The target is a DUF1349 domain-containing protein from Alphaproteobacteria.

Target sequence: MKLENLIDFEWLNEPENVNFADKEIRLVANANTDFWQALHHQIKKDNAHFFYKKTEGNFSFVVKWRFENTTPFKQCGIMARIDERNWFKASLLSKDENSPEIGTCLTVQGYSDWAGAMLSDMPNEIFYKLERRGDDFVCYYSLDGQTYIRLRQFYLRGVESEIKIGAYLASPQNESFEAVLDEIDFA

Starting minibinder: DKELEKFMELLEFLGVEIEVEENSITATFYYQPKNPTFKLNFKFFLPLLEEVKEAEAELKEAGANIEEIESSVALKDGKLIITIEVIFKQ

Every structure and binding change here is a computational model's prediction, not something observed in an experiment.

## Lysine at 41

What's the likely effect of N41K? A predicted gain in binding. In a binder loop, N41 brushes the target's F9, E10, W11, E14 and F20, whereas lysine grazes only F20. Next door, the binder's F42 picks up target I25, while L40 loses its backbone hydrogen bond to target W11. Positive charge may suit this acidic neighborhood, but no salt bridge appears to confirm that. This design becomes the incumbent.

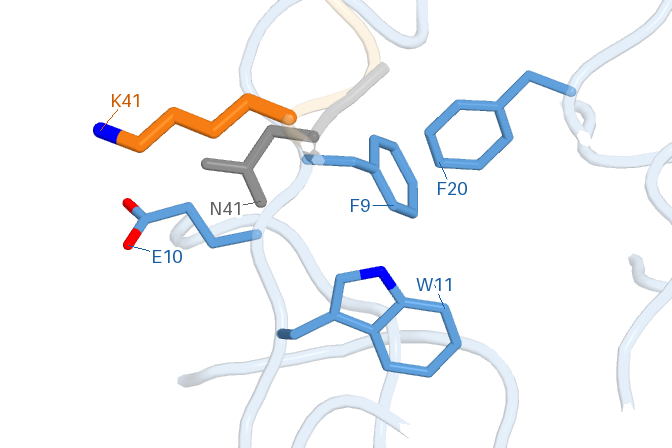
N41K beside target F9, E10, W11 and F20, with the old side chain gray, the new one orange and target residues blue. Throughout, dashed lines are the polar contacts of just the one model drawn; the text follows the consensus of the predictions, so the two can differ.

## Positions 1, 13 and 42

Do D1S, F13Y and F42L make the binder less sticky? Yes, much less, the model predicts. Positions 1 and 13 make no lasting target contact before or after. F42, in the binder's second helix, nestles against the target's hydrophobic L3, L6, F20, I25 and F51. The smaller leucine keeps L6 and F20 and adds I7, but lets the others go. That makes F42L a suspect, though the mutations aren't separated here.

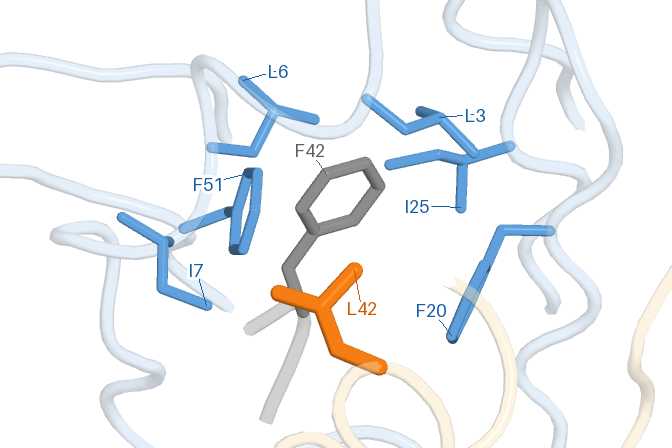
F42L with target L3, L6, I7, F20, I25 and F51.

## Positions 70 and 83

Could E70P with T83V boost binding? No, predicted binding falls sharply, and the model can't place the binder reliably. E70, in the binder's third strand, forms a salt bridge with target K23 in the incumbent, while T83 has no stable contact. Proline removes both the charge and a backbone NH, and might distort a strand that pairs with the target. T83V could also contribute.

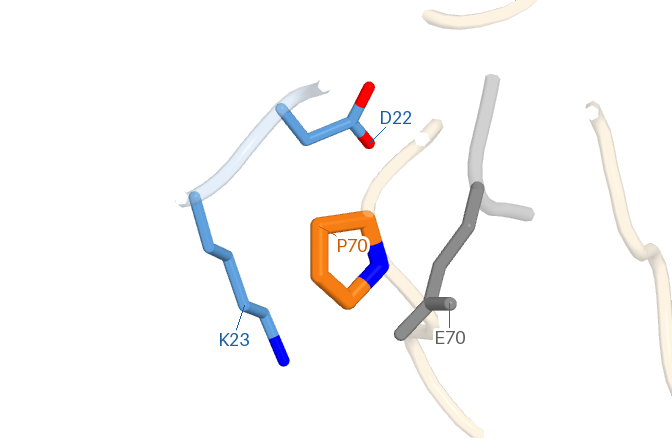
E70P laid onto the earlier design's pose, near target D22 and K23.

## Tyrosine at 39

Which binds more strongly, K39Y or the incumbent? The incumbent, by a wide predicted margin. The binder's loop residue K39 rests against target E14, and with tyrosine there, no convincing complex emerges. A flexible, positive side chain plausibly suits that acidic neighbor better than a neutral ring.

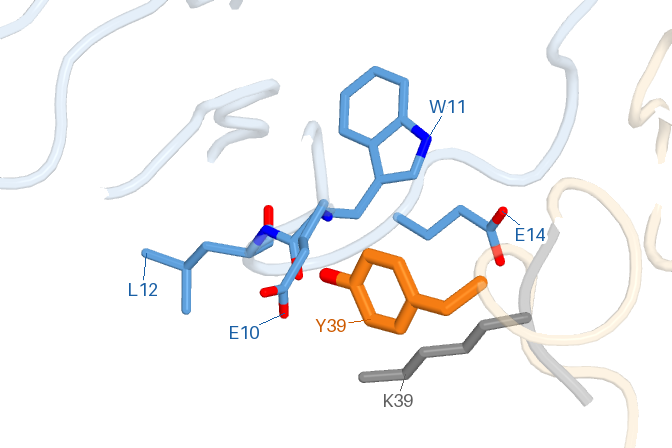
K39Y laid onto the earlier design's pose, near target E10, W11, L12 and E14.

## Positions 43, 73 and 74

What should we expect from K43M, V73M and A74H? A large predicted loss. In the binder's helix, M43 packs against target I7, which lysine only skimmed. In its strand, M73 keeps the backbone pairing with target F20 and adds packing there, and H74 trades alanine's contact with target N19 for a hydrogen bond to N17.

That sounds helpful, but the binder's loop contacts change too. F38 moves onto target F9, W11 and F20, while L40 loses its hold on target E14 and F20. This may outweigh the additions, though no single mutation can be blamed.

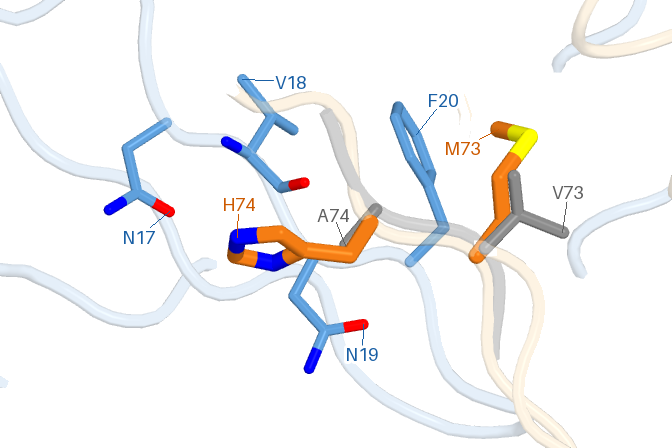
V73M and A74H alongside target N17, V18, N19 and F20.

## Leucine at 42

Does F42L alone make the binder less sticky? Yes, far less in the prediction, with no dependable docking arrangement. Here the mutation is isolated, so it is enough to do the damage. With the incumbent's surrounding residues, the binder seems to rely on the ring's reach across the target's hydrophobic patch, from L3 to F51.

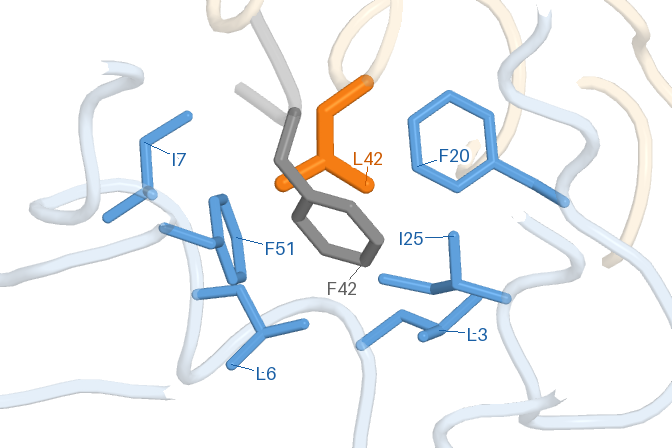
F42L among target L3, L6, I7, F20, I25 and F51.

## Positions 42, 76 and 77

Could F42L together with K76L and D77T strengthen binding? No, the modelled loss is large. L42 again touches only target L6, I7 and F20. At the end of the binder's strand, L76 packs against target N19, where lysine grazed E16 and N17. T77 removes a negative charge near target E16, which should help in principle. But the binder shifts, and its F38 takes up target W11, F20 and F51 as L40 and L46 lose contacts. Any benefit from 76 and 77 is hidden.

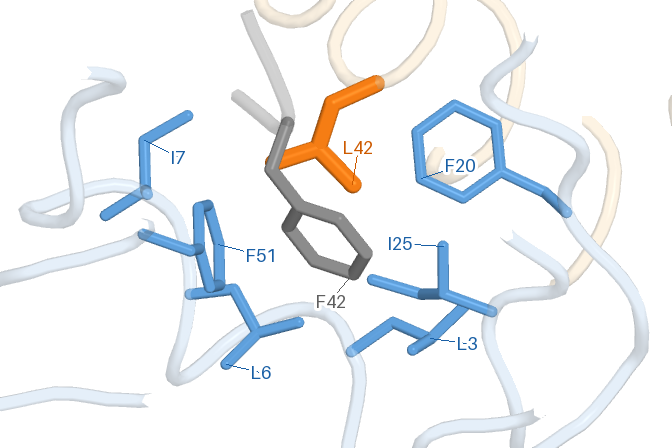
F42L shown against target L3, L6, I7, F20, I25 and F51.

## Tyrosine at 75

How does L75Y rank against the incumbent? It comes out far weaker in the model. The binder's strand keeps its backbone hydrogen bond to target V18, but the ring adds no packing. Meanwhile, the binder's L40 loses its bond to target E14, and F42 loses target I25. The extra bulk may unsettle the neighboring loop.

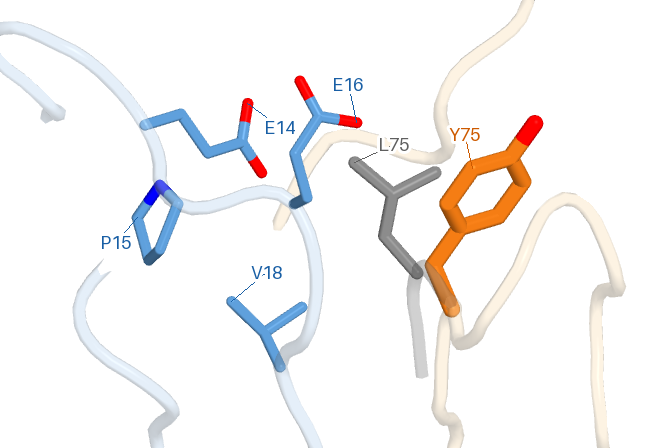
L75Y near target E14, P15, E16 and V18.

## Phenylalanine at 46

What is L46F likely to do? Weaken predicted binding greatly. From the binder's helix, L46 packs against target I7, and with phenylalanine the model finds no trustworthy placement. Both side chains are hydrophobic, so shape may be the issue, with a rigid ring seating the helix less comfortably.

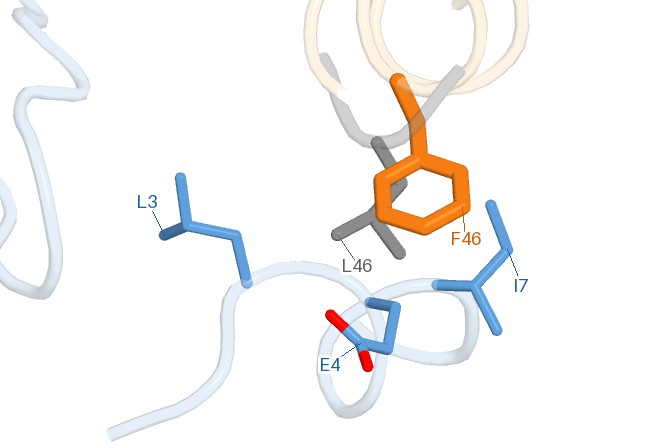
L46F beside target L3, E4 and I7.

## Methionine at 45

Is the binder less sticky with F45M? Yes, the predicted drop is steep. The helix residue F45 covers target F20 and A21, while methionine holds only F20. The binder also loses F42's contact with target I25 and K53's salt bridge to target D22. A broad, flat ring probably braces the helix here better than a slim, flexible chain.

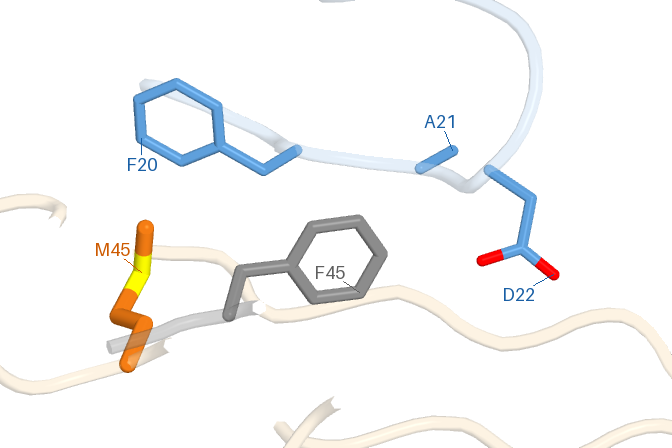
F45M with target F20, A21 and D22.

## Positions 39, 49 and 71

Could K39R, L49R and S71L boost binding? Yes, they likely do. R39 keeps the loop's contact with target E14 and its positive charge. In the helix, L49 only grazed target L3 and D22, whereas arginine forms a salt bridge with D22. In the strand, L71 gives up serine's side-chain hydrogen bond to D22 but keeps the backbone one.

Elsewhere, the binder's F45 gains target L3 and its D77 bonds to target N17, while K53, E68 and E70 lose their salt bridges. R49 is a tempting explanation, but the credit belongs to the set, and all three mutations enter the new incumbent.

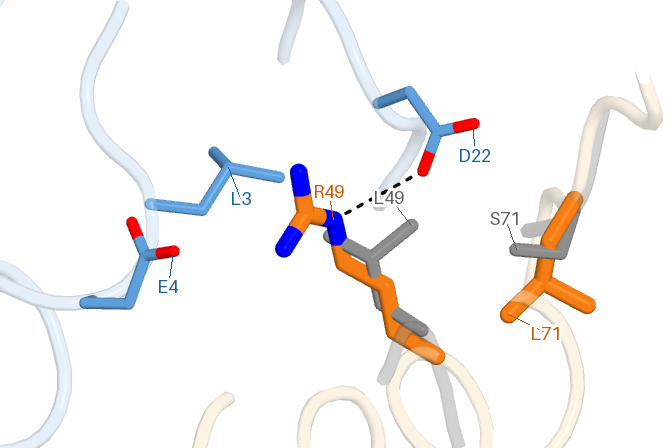
S71L and L49R around target L3, E4 and D22.

## Tryptophan at 75

Which is the stronger binder, L75W or the incumbent? The incumbent is predicted to be much stronger. Tryptophan preserves the backbone bond to target V18 and reaches target F20. However, the binder's L40 loses F20 as F38 moves in, L46 loses target I7, and L71 loses its bond to target D22. As with tyrosine, a large ring here seems to disturb contacts elsewhere.

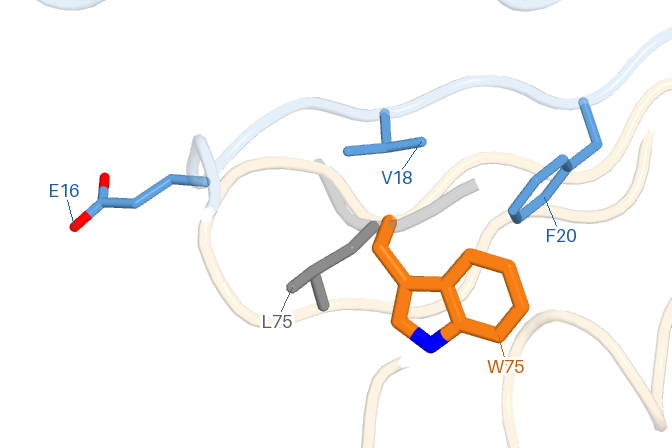
L75W next to target E16, V18 and F20.

## Positions 42 and 44

What's the likely effect of F42L with F44H? A gain in predicted binding. This time L42 keeps phenylalanine's contacts with target L3, L6 and F20 and adds I7. Its helix neighbor at 44 has no lasting target contact as either residue. The binder's K41 gains a salt bridge to target E14, L46 trades target I7 for E4, and R49 bonds to the backbone of target D22.

Why does leucine now fit? In the design being mutated, F42 already lacks its earlier contacts with target I25 and F51, so there may be less to lose. H44 could also help indirectly. Both mutations carry forward into the new incumbent.

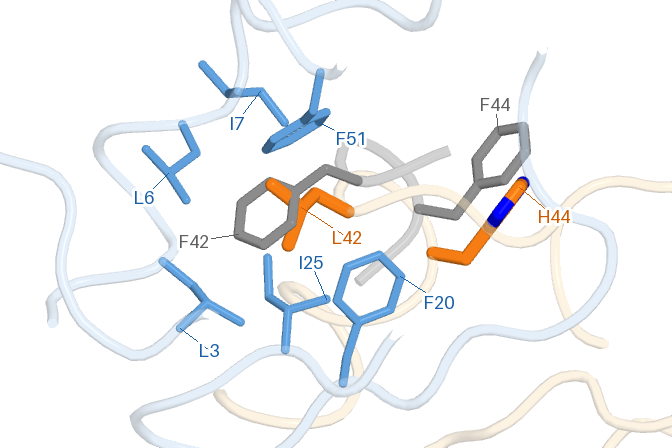
F42L, from the design with F44H, near target L3, L6, I7, F20, I25 and F51.

## Asparagine at 77

Does D77N make the binder less sticky? No, it is predicted to be about equally sticky. This loop residue keeps its backbone hydrogen bond to target N17 and loses the side-chain one, which suggests the latter adds little overall. The incumbent keeps D77.

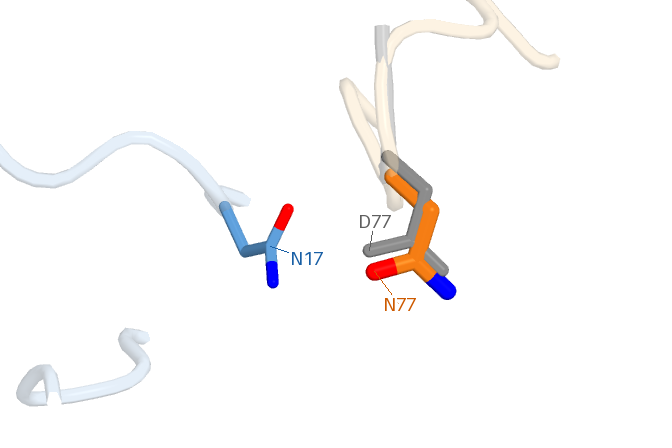
D77N beside target N17.

## Positions 39, 41 and 46

Could R39E, K41R and L46F improve binding? No, they are predicted to reduce it greatly. E39 loses contact with target E14, as one might expect of like charges. R41 keeps the salt bridge to E14 and packs against target F20, and F46 retains leucine's contacts with target L3 and E4. Again the binder's F38 moves in, while L40 loses target V18 and F20. The charge reversal and the ring at 46 are both suspects, but their effects can't be separated.

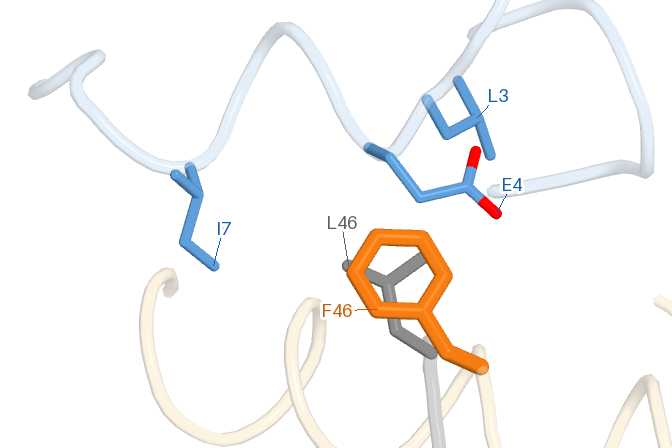
L46F near target L3, E4 and I7.

## Aspartate at 72

How does S72D rank against the incumbent? They look equivalent in the model. In the binder's strand, serine's packing against target A21 gives way to aspartate's hydrogen bond with target N19. The exchange seems roughly even, and S72 stays.

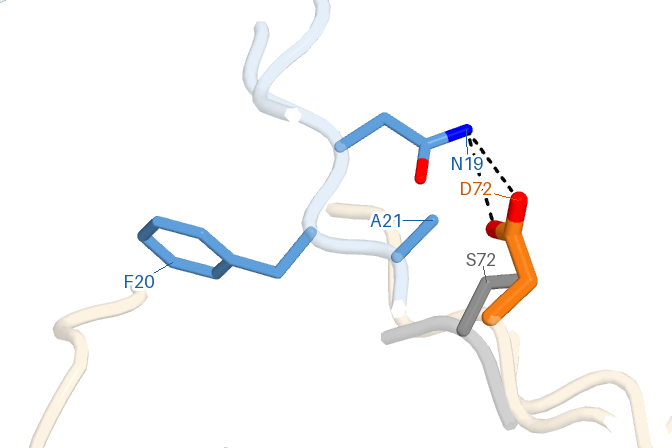
S72D alongside target N19, F20 and A21.

## Valine at 70

What does E70V likely do to binding? Nothing much, by prediction. By now the binder's E70 only brushes target D22, and valine makes no stable contact. The binder's K53 regains its salt bridge to D22 as R49 loses its bond to that residue's backbone. Glutamate looks dispensable here, which fits the idea that proline troubled the backbone, though the background has changed. The incumbent stands.

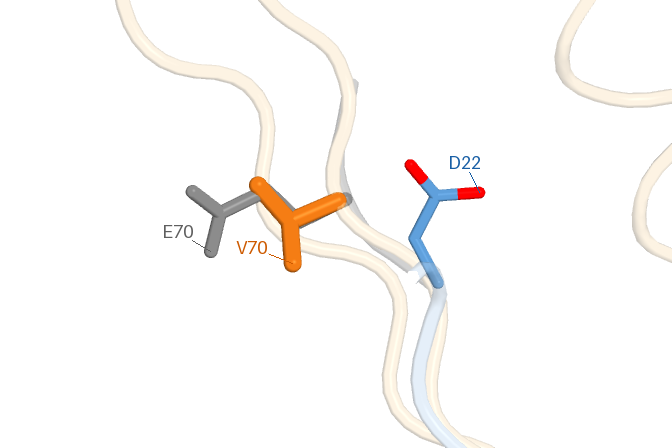
E70V near target D22.

## What this target wants

The best design carries K39R, N41K, F42L, F44H, L49R and S71L. It is predicted to bind far better than the start, with a confidently modelled interface.

Final sequence: DKELEKFMELLEFLGVEIEVEENSITATFYYQPKNPTFRLKLKHFLPLREEVKEAEAELKEAGANIEEIELSVALKDGKLIITIEVIFKQ

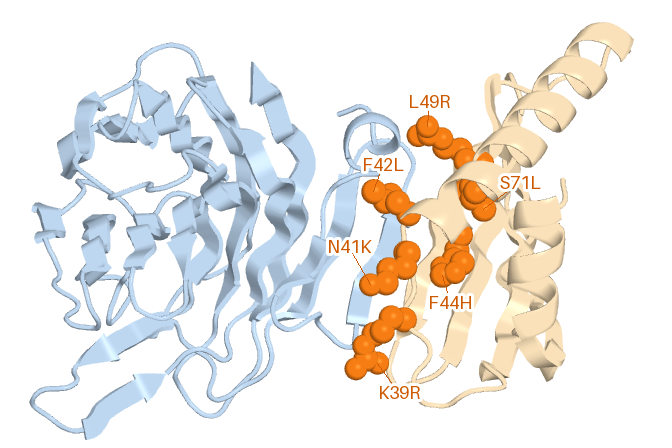
The final complex, with the target pale blue, the binder pale orange and side chains that differ from the start as orange spheres.

The predictions favor a hydrophobic core around the target's F20 and its nearby L3, L6 and I7. The binder supplies it with L40, L42, F45 and L46. Position 45 prefers its ring to methionine, and 46 prefers leucine to phenylalanine. Position 42 depends on context: phenylalanine is favored early, and leucine succeeds only in the later background, together with H44.

Beside that core, the binder's V73 and L75 pair through their backbones with target F20 and V18. Small side chains at 72 and 74 lie against target A21 and N19, and D77 bonds to target N17.

Around the edges, the predictions favor long, positive side chains. The binder's R39 and K41 meet target E14, and R49 ends up with a salt bridge to target E4 and a hydrogen bond to the backbone of D22. Positions 70, 72 and 77 tolerate some change.

They disfavor large aromatics at 75 and tyrosine at 39, and cast suspicion on glutamate at 39 and proline at 70. Be wary, too, of new contacts that displace old ones: every design here that trades L40's packing on target F20 for F38's is predicted to bind far worse.